# Designing a minibinder against a cyclophilin-like domain

The target is a cyclophilin-like domain-containing protein from Pseudomonadota.

Target sequence: MPIPIQITAGQTVLNAVLNDTTTARALAARLPMTVEGQRAEFDYCCIARTALETNPAELQDGWTNGDLLYGGGWFAILFAGQEQSKSYRDQMIVGHLEKGELARVRALGANESFTLSLR

Starting binder: LLTDEEKEEVIDEILDDIEEVAGGKLTEEEFEEFADMVRNLLFSRKLTMENAEGYQAFIISYVEKFVQ

Here is the predicted structure of the unmutated complex.
């Protein structure tokens, strides 16, 4: 069952949903959570020190733009690069931005503080 | 793009900087946690010299705040 969340950066509130993976459920149980993110070419890459349970069967290669990733000490909002992403193996995708939010995340700045909360 | 050898050099430089900035205030467990995070990031991303510097600055700033 998808879990609706909000990702808040300053005055921008992005609507997203967490998927039904083991990691996404564990993440939802720890919300609200604030992470600091650095903008890169394909994503906001945010330090997320809490390790969460991961089912290897739920890992995937690559992503779709709008995907949310949690793993390896990082939370990411993946806003670009899906066409080149297949070479990125074993990604733990935990959710996805809702329709229209992709353009809004792309408009954010270089460093952002993201607060994830249940909606 | 950086080769795997160049990525290892960047990782080593970041870890040296983490130790320097931490000034002995990280436990062994905390240091290894940051080291694992740095390795996961740099091996999972397509690195150029420009974006490697950005990641390094970001991580060091985080560690500075963490040990305050």
């Amino acid at each position: 069952m998808p879990i609706p969340i909000q990702i808040t950066a300053g005055q921008t509130v992005l609507n997203a949903v967490l998927n039904d993976t083991t990691t996404a459920r564990a993440l939802a149980a720890r919300l609200p959570m604030t992470v600091e993110g650095q903008r890169a070419e394909f994503d906001y890459c945010c330090i997320a020190r809490t390790a969460l349970e991961t089912n290897p069967a739920e890992l995937q290669d690559g992503w779709t733009n709008g995907d949310l990733l949690y793993g390896g000490g990082w939370f990411a909002i993946l806003f670009a690069g899906q066409e080149q992403s297949k070479s990125y193996r074993d990604q733990m995708i935990v959710g996805h931005l809702e329709k229209g939010e992709l353009a809004r995340v792309r408009a954010l700045g270089a460093n952002e503080s993201f607060t994830l909360s249940l909606r | 793009l950086l080769t795997d050898e160049e990525k290892e050099e960047v990782i080593d430089e970041i870890l040296d900087d983490i130790e320097e900035v931490a000034g002995g205030k990280l436990t062994e467990e905390e240091f290894e946690e940051f080291a694992d995070m740095v390795r996961n990031l740099l091996f999972s991303r397509k690195l150029t010299m420009e974006n490697a510097e950005g990641y390094q600055a970001f991580i060091i700033s985080y560690v500075e705040k963490f040990v305050q």

All structures and changes in binding described here are computed predictions, not measurements.

## Helix 3 and the loop before it

What does Y62W do in the binder's helix 3? It gives a better predicted binder, which becomes the template for the next step. Both rings lie against target I47 and R49, and the larger indole may cover them more fully. Binder E33 stops packing against target R49, a loss the design tolerates.

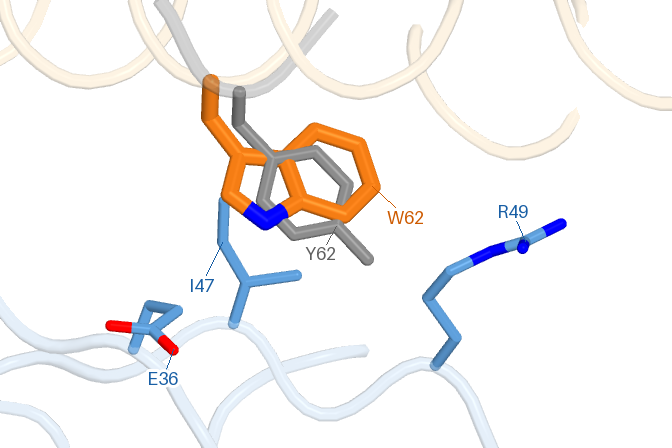
Y62W beside target E36, I47 and R49, with the old side chain gray, the new one orange and target residues blue. Only one of the repeated predictions is pictured each time, with dashes for its possible hydrogen bonds; the text goes by what most predictions agree on, which may be fewer bonds.

How does F58Y, a turn earlier in the same helix, compare? The modelled interface deteriorates, and the template keeps F58. Phenylalanine rests on target G37, Q38 and I47. Tyrosine leaves G37, reaches target W74 and hydrogen-bonds to the backbone of target E36 and I47. Those bonds may not repay the cost of taking a hydroxyl out of water.

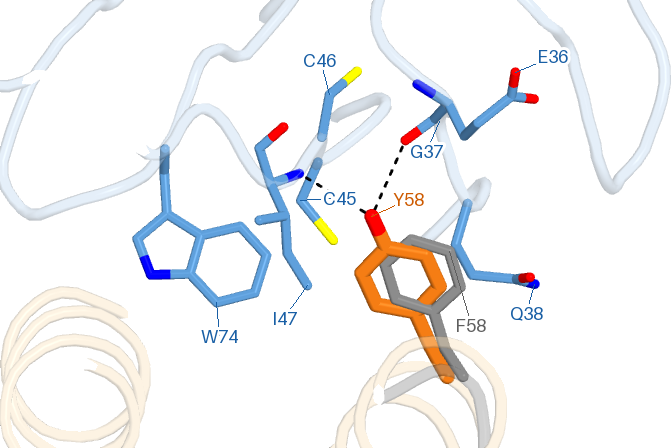
F58Y among target E36, G37, Q38, I47 and W74.

What follows from R45L in the loop between helices 2 and 3? The result is a poorer predicted binder and is set aside. Arginine forms a salt bridge with target D43, whereas leucine only grazes target D43 and Y88. The lost charge pair is the likely cause.

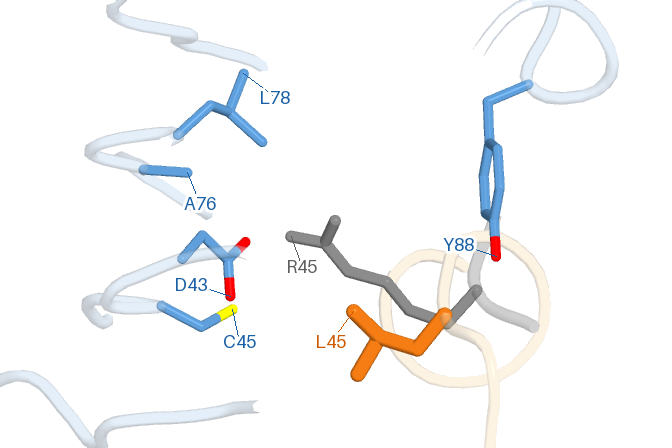
R45L near target D43, C45 and Y88.

What happens with F34L/Y55L/I59R/F66L, spanning helices 2 and 3? The modelled interface deteriorates sharply, with no reliable placement of the binder. In the template, F34 and F66 lean on target R49, Y55 on target A40, and I59 on target W74. Removing aromatic rings while adding a charge at a hydrophobic contact could disrupt the packing, but no single substitution can be blamed.

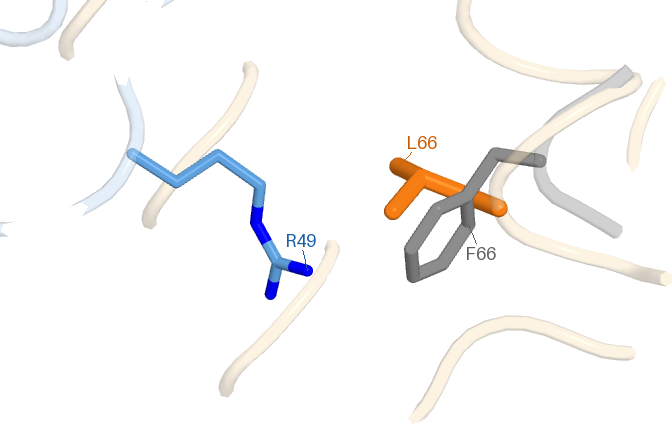
F66L beside target R49, with the variant laid onto the earlier design's pose.

## The surroundings of target R49 and E41

Does the charge reversal E30K in helix 2 matter? It makes a poorer predicted binder, so E30 stays. The glutamate hardly meets target R49, but lysine puts a positive charge close to that arginine. Repulsion is a plausible explanation, since charges act even without close packing.

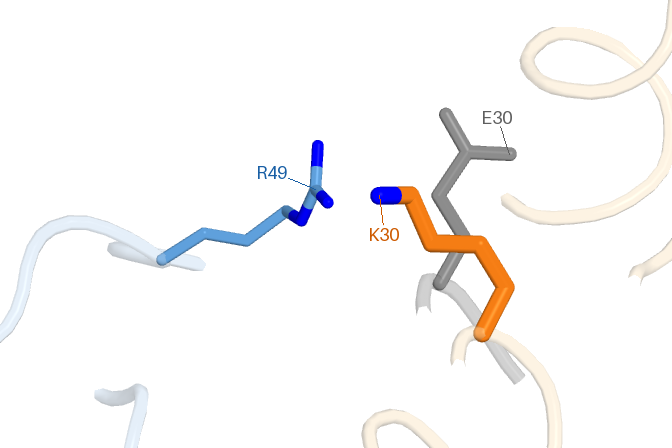
E30K near target R49.

How does I18M/M37Q/Y55H/W62Y, involving all three helices, fare? It is a much poorer predicted binder, and its position on the target is uncertain. Template I18 has no lasting target contact, but M37 lies against target I47, G73 and W74, Y55 against target A40, and W62 against target I47 and R49. Making this face more polar may hurt, though the substitutions cannot be separated.

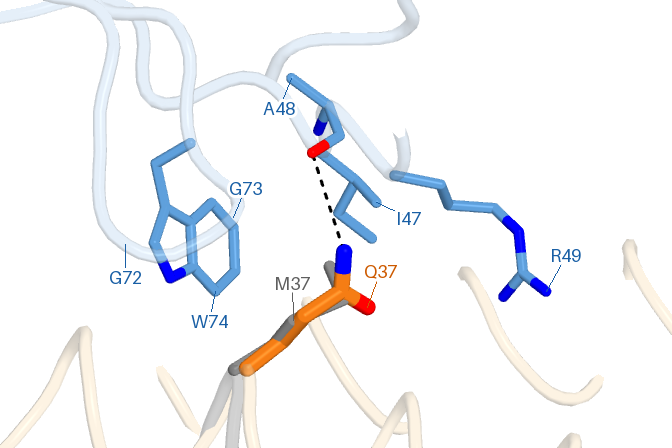
M37Q among target I47, R49, G73 and W74.

What comes of N51Q in helix 3? The modelled interface improves greatly, and the template now carries both Y62W and N51Q. Asparagine makes no stable contact with the target. Glutamine, longer by one methylene, hydrogen-bonds to target E41, so reach probably matters. Elsewhere, binder Y55 gains packing on target C45, and binder K46 trades its backbone hydrogen bond to target Y88 for a hydrogen bond to target S87.

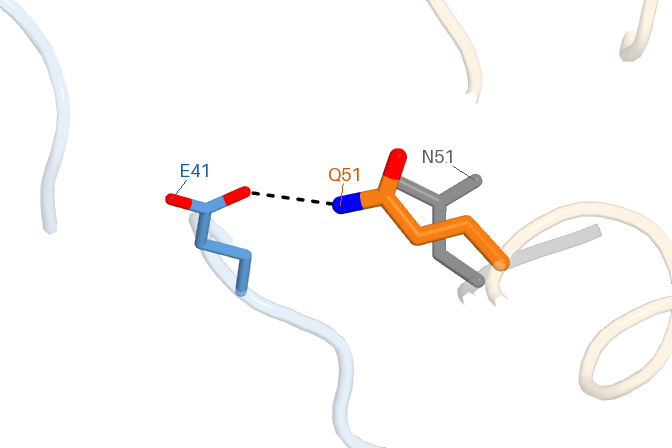
N51Q beside target E41.

## The face from target Q38 to W74 and Y88

What is the effect of L41H in helix 2? This is a far poorer predicted binder, and L41 is retained. Histidine still meets target W74 and adds target C45, but binder M37 comes away from target R49 and G73, and binder N40 stops packing on target G72. A rigid, polar ring seems to suit this spot less than leucine and may unsettle its neighbours.

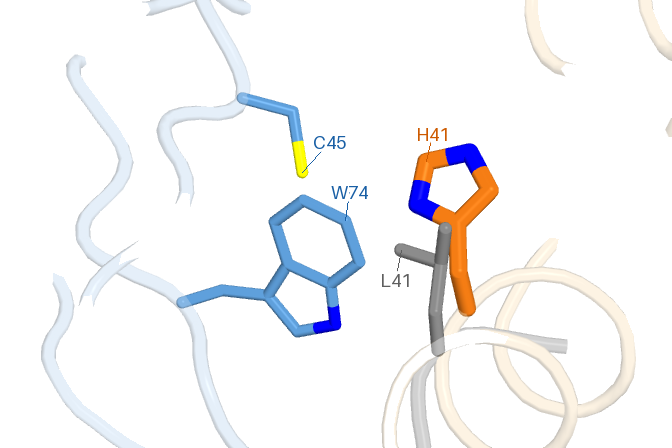
L41H with target C45 and W74.

Where does M37W/Q51F/G54H/F58L lead? The modelled interface deteriorates severely, leaving no dependable binding arrangement. Phenylalanine cannot reproduce Q51's hydrogen bond to target E41, and leucine replaces the ring lying along target E36, G37, Q38 and I47. Added bulk at binder 37, by target W74, or at binder 54, by target Q38, could also crowd the interface. Their separate effects are unknown.

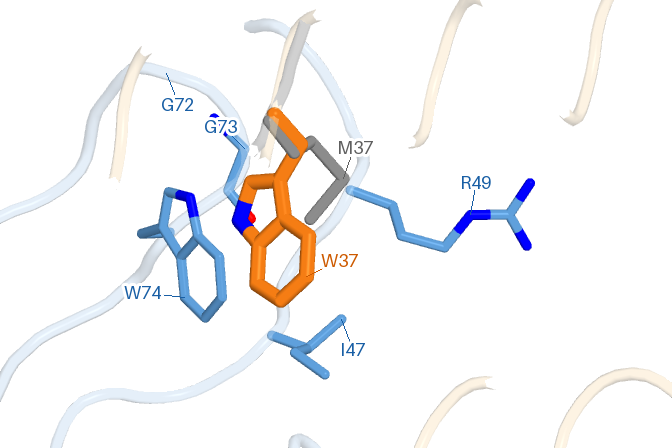
M37W by target I47, R49, G73 and W74, with the variant laid onto the earlier design's pose.

How does the loop respond to K46N? The variant is a poorer predicted binder, so lysine remains. Asparagine preserves the hydrogen bond to target S87 and the packing on target Y88, and adds a backbone hydrogen bond to Y88. These contacts do not explain the decline, although lysine's charge may count for something.

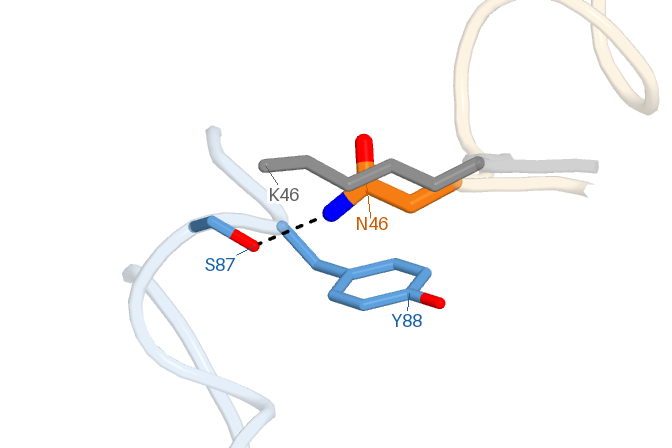
K46N next to target S87 and Y88.

What does E33D/N40H/L41V/F66Y bring? The modelled interface deteriorates and the template is unchanged. The shorter D33 loses the salt bridge to target R49, while Y66 gains a hydrogen bond to it. H40 gives up the hydrogen bond to target G72's backbone and packs on target G71, G72 and W74; V41 still touches W74. The missing salt bridge is one suspect, but this step does not isolate it.

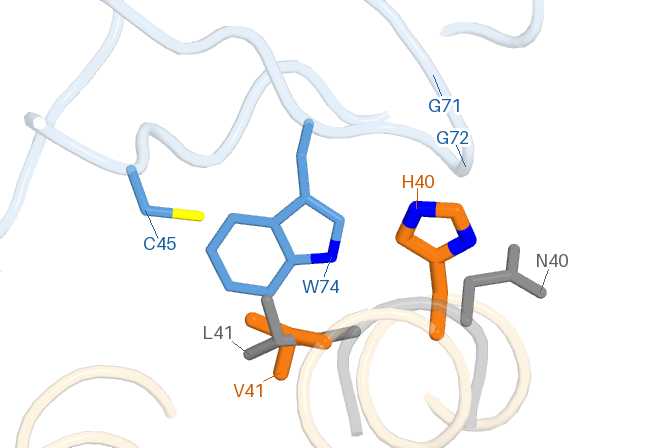
N40H and L41V near target G71, G72 and W74.

What about F34V/M37L/R45K/F58Y? It yields a poorer predicted binder and is dropped. V34 loses contact with target R49, and L37 leaves target R49 and G73 for I47 while staying on W74. K45 keeps the salt bridge to target D43 but no longer packs on target C45. Y58 again hydrogen-bonds to the target backbone; since F58Y was unfavorable alone, it may contribute here.

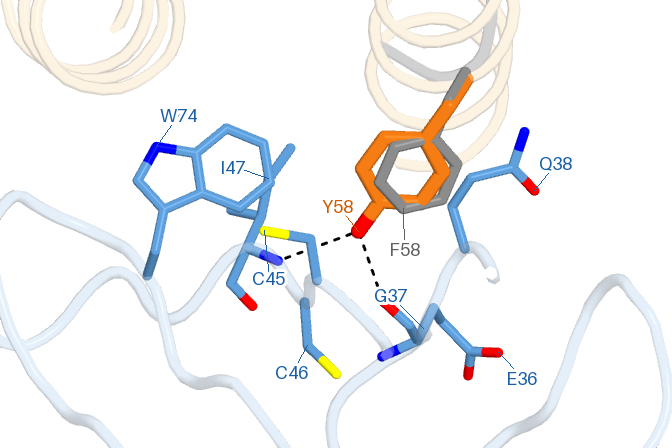
F58Y with target E36, Q38, I47 and W74.

How does K46E/G54A/F58Q/F66Y turn out? The modelled interface deteriorates greatly, despite new hydrogen bonds from binder E46 to target Y88, from A54's backbone to target Q38, from Q58 to target E36 and Q38, and from Y66 to target R49. Position 58 no longer covers target G37 and I47, and the bonds from binder 46 to target S87 and binder Q51 to target E41 disappear. The new polar contacts apparently cannot offset the combined changes.

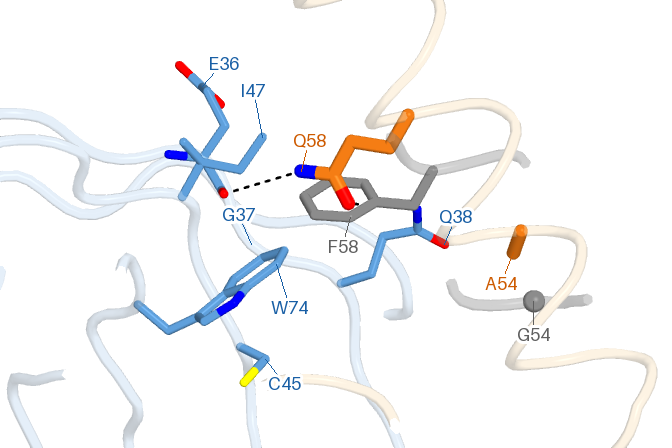
F58Q and G54A beside target E36, Q38 and I47.

## Aromatic packing and the binder loop

What results from F34G/L41K/R45N/F58M? It is a much poorer predicted binder, for which no trustworthy complex emerges. The set removes the rings that met target R49 and I47, puts a charge where leucine met target W74, and takes away target D43's salt-bridge partner. Glycine may also loosen helix 2. Any of these could contribute.

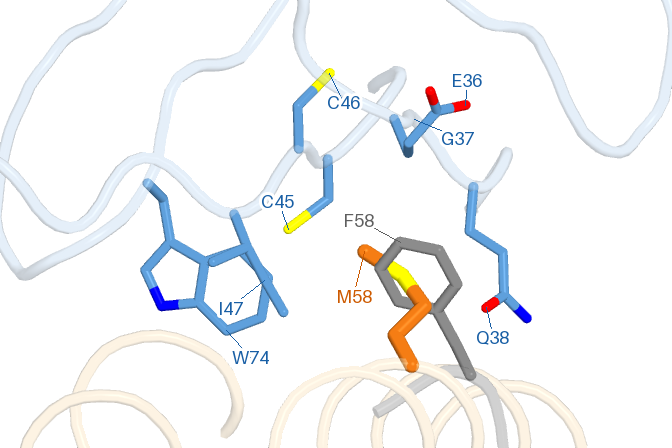
F58M among target E36, G37, Q38, I47 and W74.

What does W62Y alone do to the present template? The modelled interface deteriorates by a wide margin, so tryptophan is kept. Either ring touches target E36, I47 and R49, while binder M37 loses target R49 and binder F58 gains target W74. The contacts hardly account for so large a change, but its direction agrees with the first step: in these surroundings, the larger ring seems to fit better.

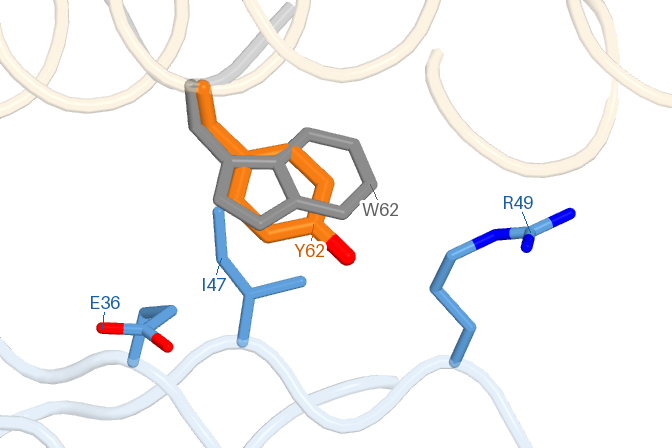
W62Y against target E36, I47 and R49.

How does the loop substitution K46M compare? It produces a poorer predicted binder and is not adopted. Methionine packs on target F42, W63, Q84 and Y88, but the hydrogen bond to target S87 goes, as does binder Q51's to target E41. Wider hydrophobic contact may come at the price of a shifted binder. Like asparagine and glutamate here, methionine also lacks lysine's positive charge.

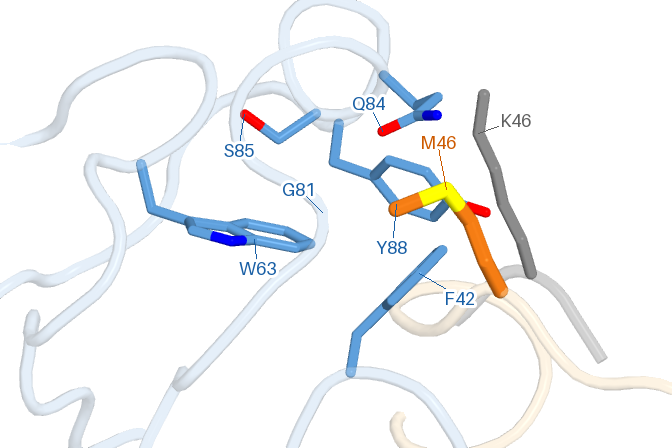
K46M near target F42, W63, Q84 and Y88, with the old binder laid onto the new pose.

## Helix 2 and its neighbours

What difference does N40T make? The modelled interface is about as good as before, and the template keeps N40. Asparagine packs on target G72 and hydrogen-bonds to its backbone, whereas threonine merely brushes target G72 and W74. That bond therefore seems to contribute little on balance.

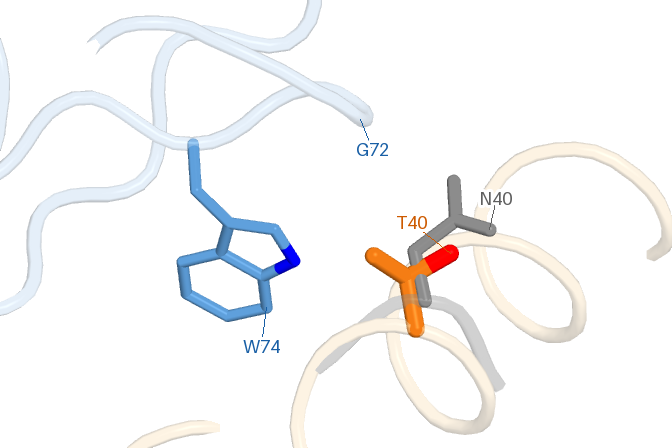
N40T by target G72 and W74.

What happens when E33Q swaps an acid for an amide? The design is a poorer predicted binder, so glutamate stays. Glutamine packs on target R49 and hydrogen-bonds to both its side chain and its backbone, but cannot form the salt bridge. With the two residues so alike in size, charge is probably what counts.

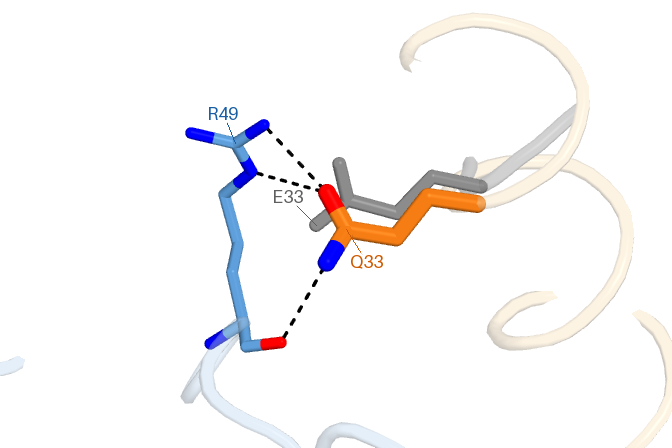
E33Q beside target R49.

How does D36E/M37L/Y55F/W62Y fare across helices 2 and 3? The modelled interface improves, and this design becomes the template. Binder E36, like the aspartate before it, has no persistent target contact. L37 preserves methionine's contacts with target R49, G73 and W74, and F55 adds target Q38 to its packing on A40 and C45. Y62 touches the same residues as tryptophan. Binder E33 gains packing on target R49 as binder F34 loses it, and binder F58 reaches target W74.

W62Y was strongly unfavorable alone, so the other substitutions appear to offset or alter its effect. Which of them is responsible remains unknown.

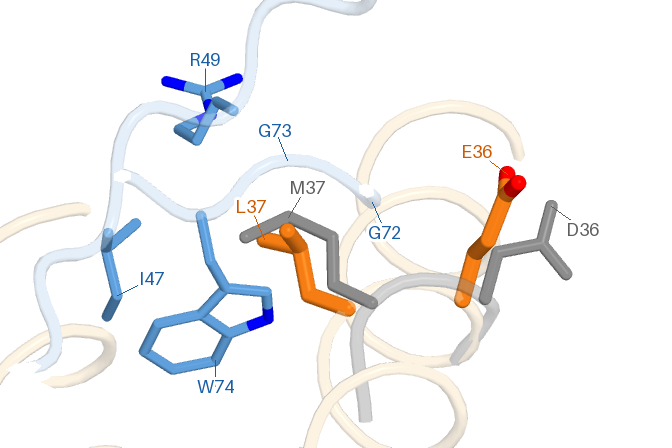
M37L and D36E near target I47, R49, G73 and W74.

## The whole interface

That last template is the best design overall and a far better predicted binder than the start, with a confidently modelled interface. It differs from the start by D36E/M37L/N51Q/Y55F, position 62 having returned to tyrosine.

Final binder: LLTDEEKEEVIDEILDDIEEVAGGKLTEEEFEEFAELVRNLLFSRKLTMEQAEGFQAFIISYVEKFVQ

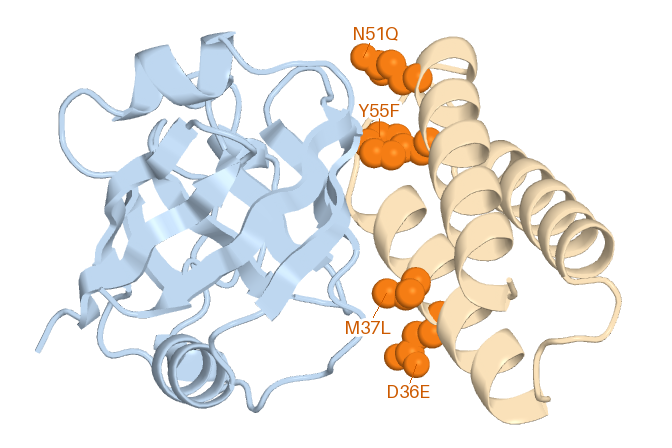
The final complex, with the target pale blue, the binder pale orange and side chains that differ from the start as orange spheres.

The predictions favor a hydrophobic centre over target I47 and W74. On the binder, that means methionine or leucine at 37, leucine at 41 and phenylalanine at 58, with I59 also resting on W74. Aromatic rings flank this centre: position 55 over target A40 and C45, and positions 62 and 66 against target R49. The choice at 62 depends on context, since tryptophan wins the direct comparisons but tyrosine appears in the best design.

Around the centre, the predictions favor polar side chains of matching reach and charge. Binder Q51 reaches target E41 and brings the largest gain from a single substitution. Binder E33 pairs with target R49, R45 pairs with target D43, and K46 is preferred beside target S87 and Y88. Binder position 40 accepts asparagine or threonine.

The predictions disfavor a positive charge at binder 30, histidine at 41, a hydroxyl on the ring at 58, and neutral replacements at 33, 45 or 46. They also argue against giving up core packing or a salt bridge simply to add hydrogen bonds.